A tryptophan on a helix near the end of the target chain marks this binding site, with a tyrosine, a phenylalanine and several aliphatic side chains for company. The target is Maturase K from Bacillaceae, possibly just one domain of it, and the binder is an 84-residue minibinder that faces the site with its first two helices.

Target sequence: MSAIKEYDRYDILSSQFPFKKIPVDCSEYDSLKRIFHFLLEHTDIYYLVFLKEEMLVQYLKYHQSMHFRLISFAQAVSDIKIFTLYLRNNKRINKELKLDVSLQNYNFWINL

Starting binder: SKLGRQLTTMFQSAMAQATSDASFAKARQANANVASLLQLDLKNALADPKATEEEKASLRDGIRLLKIYLKEIDRRHREFRAQN

Folding the sequences together gives this model.
Amino acid sequence: MSAIKEYDRYDILSSQFPFKKIPVDCSEYDSLKRIFHFLLEHTDIYYLVFLKEEMLVQYLKYHQSMHFRLISFAQAVSDIKIFTLYLRNNKRINKELKLDVSLQNYNFWINL
Amino acid sequence: SKLGRQLTTMFQSAMAQATSDASFAKARQANANVASLLQLDLKNALADPKATEEEKASLRDGIRLLKIYLKEIDRRHREFRAQN
């Protein structure tokens, strides 16, 4: 199982994203693709049902660095919003994350 | 405005928690993160024919307020270092 996990993880995780159903030139496609690659590279999950809020916090921390920023921090927050909406609306996953990225959640922003 | 109140409360909470060089650095980072959010929102509002002048003005004011608060974070950090 472990050796199979290493070779198949890309395909298993990718299949849970809507990449075949949305246009490649859609901004949502780019947002989801960035998150997919982050989860592949920086977590060990095979299935989005096991996604933890802390993994998304790490995504935001990764993109707040001035020295290594590939996209703006604002874009990373937008990516999270797009992804969490997808998780909520996907009938097979139907996952509600309690990550509040509004400006009202001051302790999140101060402690990120 | 609602945005201005949110930014002021964030600043006040950050200063209440600012008890070390590290916590002042966190306050600066939070300021920079929110500035990034508002700058993108303003960029999008400027490109959106449906965006109101009131919305654009609120975003500009928020960005200006963040600059004022960044200077105040720096001033309070200097005071902290002088006392510790």
């Amino acid at each position: 199982m472990s050796a199979i996990k290493e070779y198949d993880r890309y395909d298993i995780l990718s299949s849970q994203f809507p990449f075949k159903k949305i246009p490649v030139d859609c901004s949502e496609y780019d947002s989801l693709k960035r998150i997919f690659h982050f989860l592949l590279e920086h977590t060990d999950i095979y299935y989005l049902v096991f996604l933890k809020e802390e993994m998304l916090v790490q995504y935001l921390k990764y993109h707040q660095s001035m020295h290594f920023r590939l996209i703006s921090f604002a874009q990373a927050v937008s990516d999270i919003k797009i992804f969490t909406l997808y998780l909520r609306n996907n009938k097979r996953i139907n996952k509600e994350l309690k990550l509040d990225v509004s400006l009202q959640n001051y302790n999140f922003w101060i402690n990120l | 405005s609602k945005l201005g109140r949110q930014l002021t409360t964030m600043f006040q909470s950050a200063m209440a928690q600012a008890t070390s060089d590290a916590s002042f650095a966190k306050a600066r980072q939070a300021n920079a993160n929110v500035a990034s959010l508002l700058q993108l929102d303003l960029k999008n509002a400027l490109a959106d024919p449906k965006a109101t002048e009131e919305e654009k003005a609120s975003l500009r004011d928020g960005i200006r307020l963040l600059k004022i608060y960044l200077k105040e974070i720096d001033r309070r950090h200097r005071e902290f270092r002088a006392q510790n």

Nothing here is measured: the structures come from a prediction model, and each mutation's effect is deduced from how that model scores the interface. Every design is made from the current lead and compared with it, beginning with the starting binder.

What happens with L7→V in the binder's first helix? The design is inferior by the score, and the starting binder remains the current lead. L7 has no consistent contact with the target, yet with valine the model cannot place the binder reliably. The contacts do not explain this, though valine's lower preference for helices may contribute.

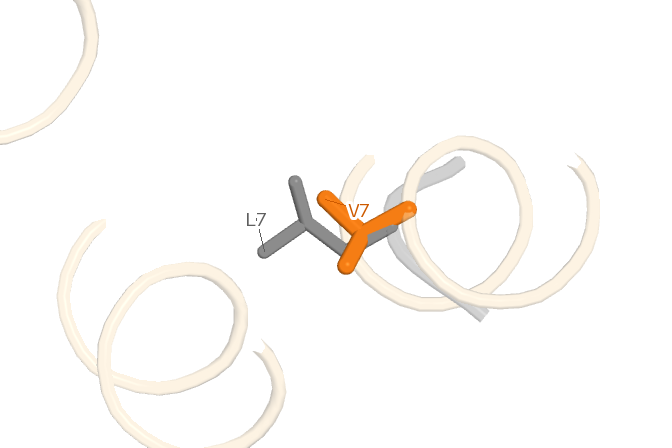
L7→V, with the old side chain in gray and the new in orange; target residues, blue in close-ups, are too distant to appear here. Each close-up shows one of several predicted models, with close polar atoms joined by dashes; the text goes by what most predictions agree on, which may be fewer bonds.

How does K26→I, in the second helix, compare? It is inferior by the score, so lysine stays. K26 only grazes target I110 and N111, and the isoleucine design yields no trustworthy arrangement of the complex. A flexible, charged side chain may suit this edge of the interface better than a branched, hydrophobic one.

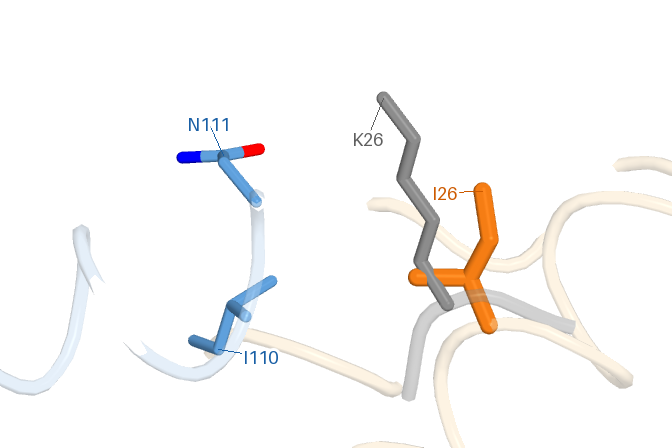
K26→I beside target I110 and N111.

What does Q29→V do, one turn further along? By the score, the result is inferior, and it is set aside. Binder Q29 rests against target Q64, whereas with valine the binder's placement is uncertain. Valine probably lacks the reach and polarity to accompany that glutamine.

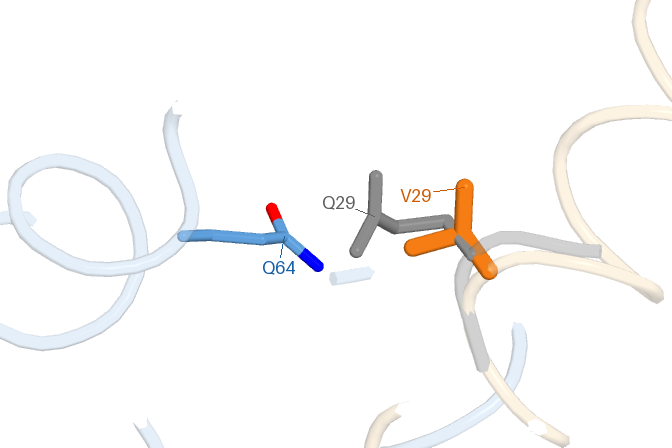
Q29→V with target Q64.

Where does M10→V, in the first helix, rank? It is about level with the current lead and is not kept. Binder M10 lies against target Y106, while the shorter valine only brushes Y106 and I110. Elsewhere, binder N33 gains contact with the target's tryptophan, W109, and binder A14 loses target I110. These gains and losses may roughly cancel.

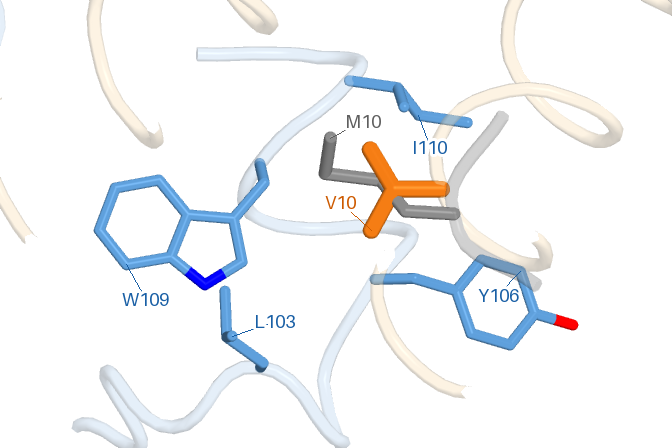
M10→V among target L103, Y106, W109 and I110.

What follows from S36→F in the second helix? The score rates this design inferior, and serine is retained. Binder S36 forms a hydrogen bond to the backbone of target A74, but with phenylalanine no dependable complex emerges. The ring cannot make that bond and is probably too bulky for so close an approach to the target's main chain.

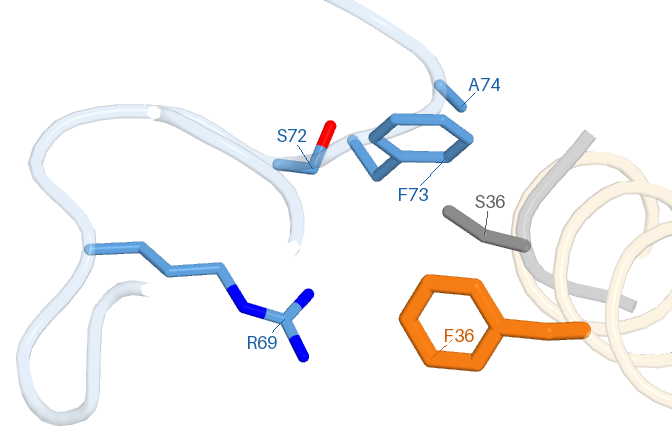
S36→F near target R69, S72, F73 and A74.

How does the binder fare with N33→P? It is inferior by the score, leaving the current lead in place. Binder N33 hydrogen-bonds to target Q64 and sits against F73, while the proline design has no convincing placement. Proline removes the side-chain amide and also lacks the backbone NH that a helix needs, so either loss could be responsible.

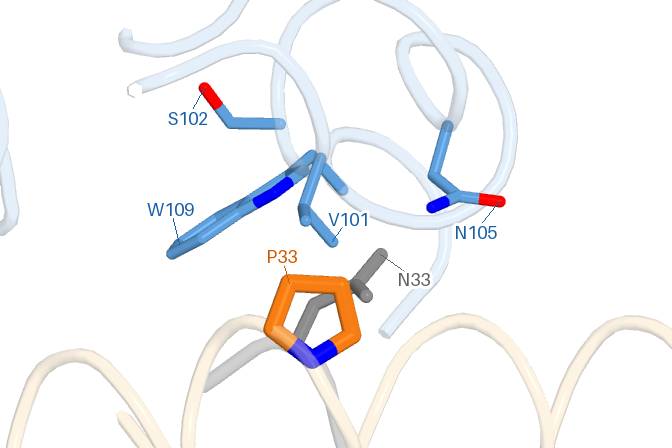
N33→P, with the old binder overlaid on the new pose, near target V101, S102, N105 and W109.

What is the effect of L37→V in the second helix? This design is superior by the score and becomes the current lead. Leucine contacts target A74, V77 and W109; valine keeps A74 and W109 and exchanges V77 for F73. Binder N33 and V34 also come to rest on W109. A plausible reading is that the smaller hydrophobic side chain lets the helix settle more closely against the target's aromatic rings.

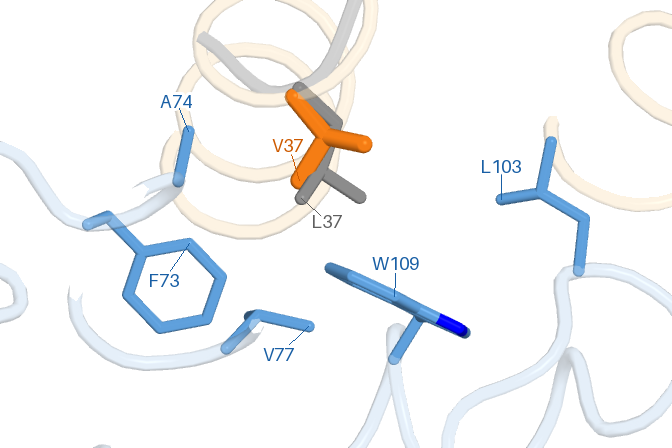
L37→V among target F73, A74, V77, L103 and W109.

And the same substitution a turn away, L40→V? Here the design is inferior by the score, so the current lead keeps L40. Both side chains touch target A74, and the contacts alone offer no explanation. Leucine may cover that small residue more fully or support the binder's helix better.

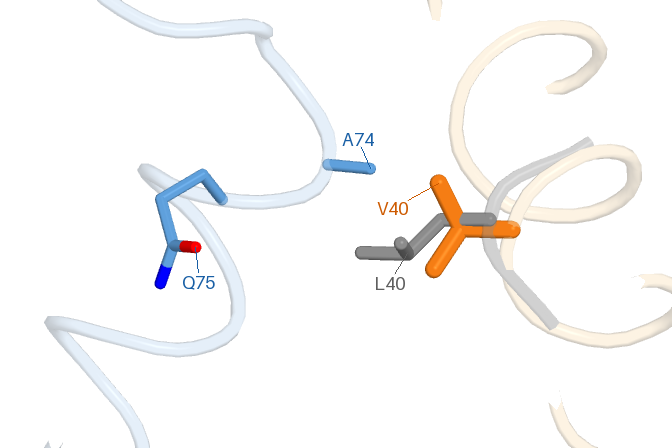
L40→V next to target A74 and Q75.

What comes of Q6→A in the first helix? The score is essentially unchanged, and glutamine stays. Binder Q6 leans on target L103, which alanine hardly reaches. Since that loss costs so little, the contact is probably a minor one, or alanine's strong preference for helices makes up for it.

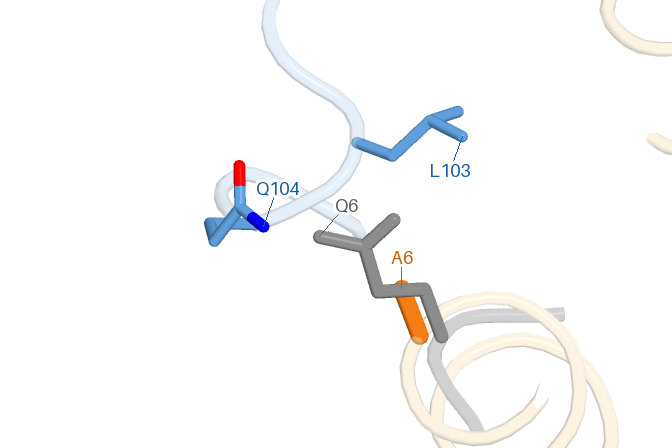
Q6→A alongside target L103 and Q104.

How does Q29→R compare with the current lead? The two are comparable by the score, and the mutation is not adopted. Arginine preserves the contact with target Q64 and adds a hydrogen bond to the backbone of target L112. Binder V37 picks up target V77, but binder N33 loses its hydrogen bond to Q64. Taken with the valine result, this suggests that position 29 accepts long, polar side chains, with one bond here simply traded for another.

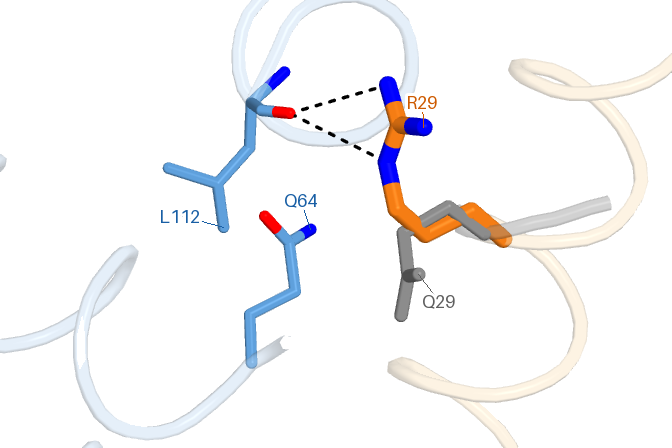
Q29→R with target Q64 and L112.

What does M10→L bring? The design is superior by the score, so the current lead now carries M10→L + L37→V. Methionine in the preceding lead contacts target Y106 and I110, and leucine contacts the same pair, so new partners do not account for the gain. Leucine is less flexible than methionine and reaches further than valine, which may make it a better match for this hydrophobic patch.

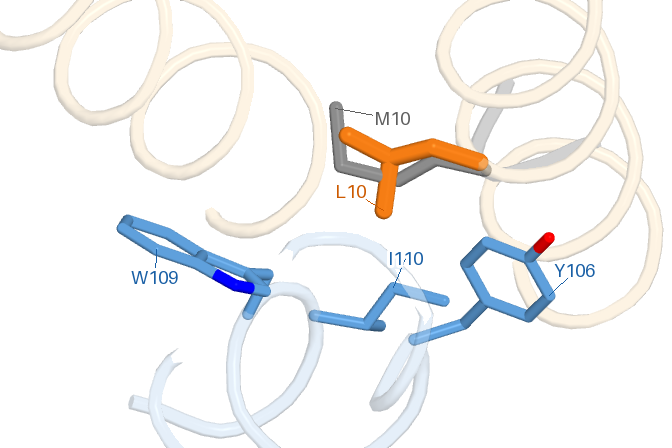
M10→L facing target Y106, W109 and I110.

Where does S36→N leave the design? It is roughly tied by the score, and S36 remains. Asparagine maintains the hydrogen bond to the backbone of target A74 and adds one to the backbone of F73. A compact polar residue seems sufficient here. The extra bond may bring little because polar groups must give up water to pair with each other.

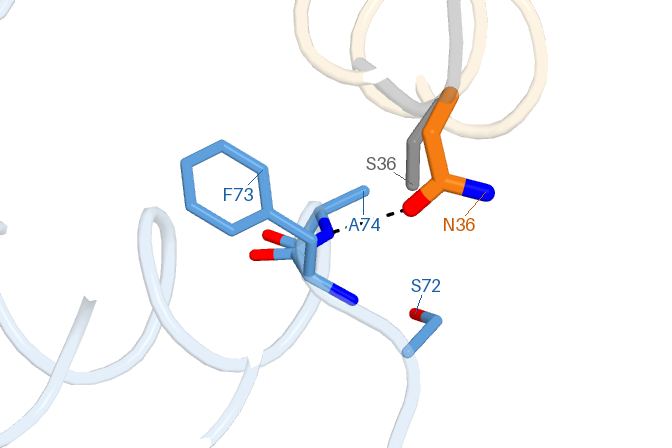
S36→N beside target S72, F73 and A74.

What happens when the second helix takes V34→M? The outcome is inferior by the score, and valine is kept. Both residues lie against target L103 and W109, so the contacts leave the difference unexplained. The longer, more flexible methionine finds no additional partner and may be harder to accommodate in a space that valine already fills.

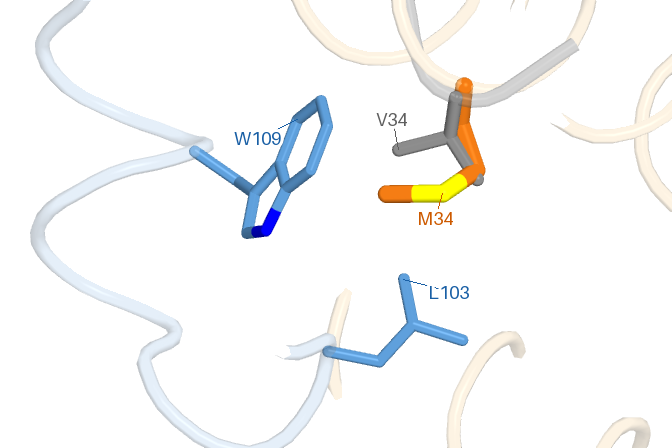
V34→M against target L103 and W109.

How does S13→L, in the first helix, turn out? It is superior by the score and joins the two mutations already in the current lead. Serine only skims target Y106 and I110, whereas leucine packs against both. Binder K26 also gains a hydrogen bond to the backbone of target N111, while binder A14 eases away from I110. The likely benefit is a broader hydrophobic surface, with binder L10 and L13 covering the same patch from successive turns.

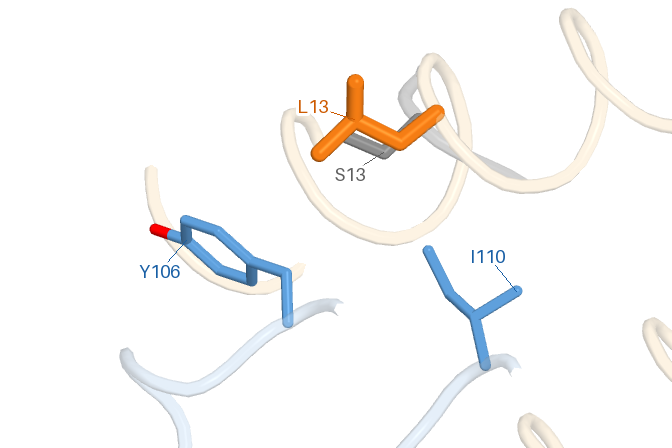
S13→L with target Y106 and I110.

What is the result of V34→F? By the score it is far inferior, and the current lead stands. Phenylalanine meets target L103 and W109 just as valine does, so the large drop is not evident from the contacts. Alongside the methionine result, it points to limited room, where a rigid ring would be especially difficult to fit.

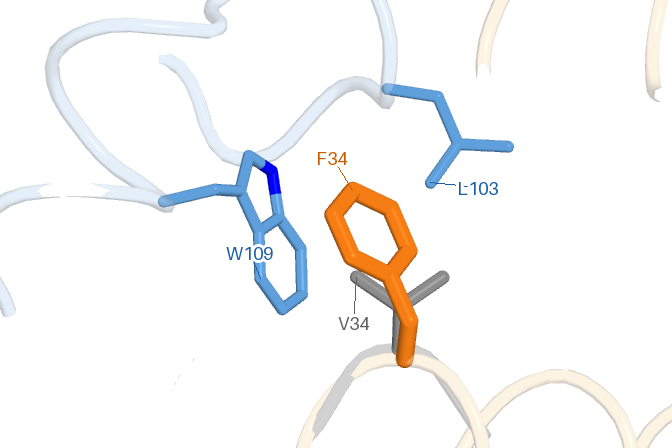
V34→F near target L103 and W109.

How does the design respond to L40→K? It comes out far inferior by the score and is discarded. Binder L40 covers target A74, but with lysine the model finds no reliable way to seat the binder. A charge is probably a poor neighbor for alanine's methyl group. As valine also falls short, this position appears to need both leucine's length and its nonpolar character.

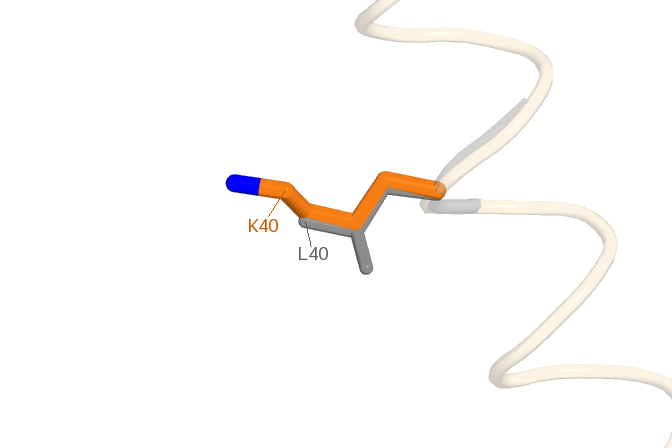
L40→K, with the old binder overlaid on the new pose and no target residue near enough to draw.

What about N33→F in the middle of the second helix? The score marks it as far inferior, so asparagine stays. Phenylalanine touches target Q64, F73, W109 and L112 but gives up the hydrogen bond to Q64. Binder L10 gains target W109, and binder Q29 leaves Q64 to hydrogen-bond with the backbone of L112. Meanwhile, binder L13 loses target I110, and binder K26 loses its bond to target N111. The ring seems to win its contacts by disturbing the fit of both helices.

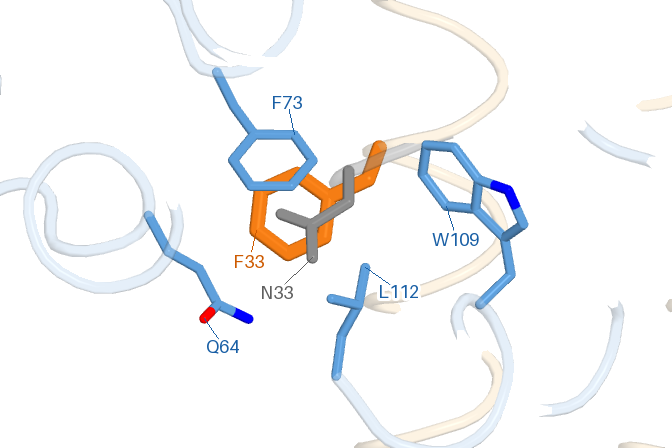
N33→F among target Q64, F73, W109 and L112.

Where does A14→Y, in the first helix, stand? It is far inferior to the current lead by the score and is not carried forward. Alanine scarcely meets target I110, while tyrosine presses on both W109 and I110. Binder L10 shifts from I110 to W109, and the hydrogen bonds from binder K26 to target N111 and from binder N33 to target Q64 disappear. Tyrosine may act as a wedge where the helices need to lie close.

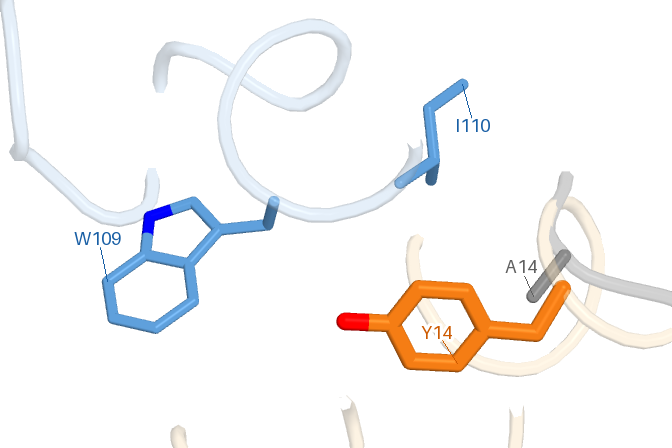
A14→Y beside target W109 and I110.

What does V37→W do to the design? It makes it far inferior by the score, and V37 is retained. Valine nestles against target F73, A74 and W109. Tryptophan keeps W109 and reaches target L103 but loses F73 and A74. With valine also outranking leucine, the simplest inference is that this spot suits a small hydrophobic side chain.

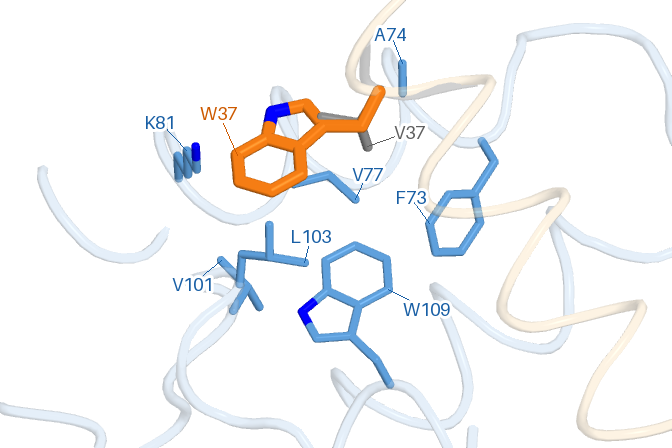
V37→W surrounded by target F73, A74, V77, K81, V101, L103 and W109.

The best design overall carries M10→L + S13→L + L37→V. It is far superior to the starting binder by the score, and its interface is predicted with confidence.

Final binder: SKLGRQLTTLFQLAMAQATSDASFAKARQANANVASVLQLDLKNALADPKATEEEKASLRDGIRLLKIYLKEIDRRHREFRAQN

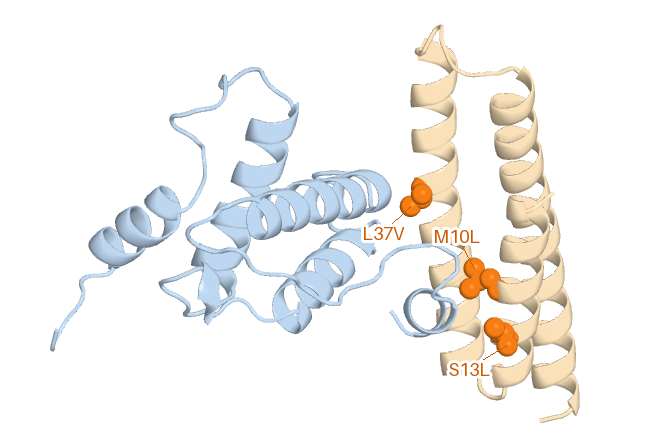
The final complex, with the target in pale blue, the binder in pale orange and the side chains that differ from the start as orange spheres.

The predictions favor a binder that covers two adjoining hydrophobic areas without crowding them. On the first helix, leucines at positions 10 and 13 cover target Y106 and I110, with binder T9 also against Y106 and a small alanine at position 14. On the second, valines at 34 and 37 share target W109 and between them reach L103, F73 and A74, while leucine at binder position 40 also covers A74.

Around this core, the modelled interface prefers polar residues: binder K26 for the backbone of target N111, glutamine or arginine at 29 and asparagine at 33 for target Q64, and serine or asparagine at 36 for the backbone of target A74. The predictions disfavor aromatic rings at binder positions 14, 33, 34, 36 and 37, methionine at 34, proline at 33 and lysine at 40. They also go against the beta-branched replacements tried at 7, 26, 29 and 40.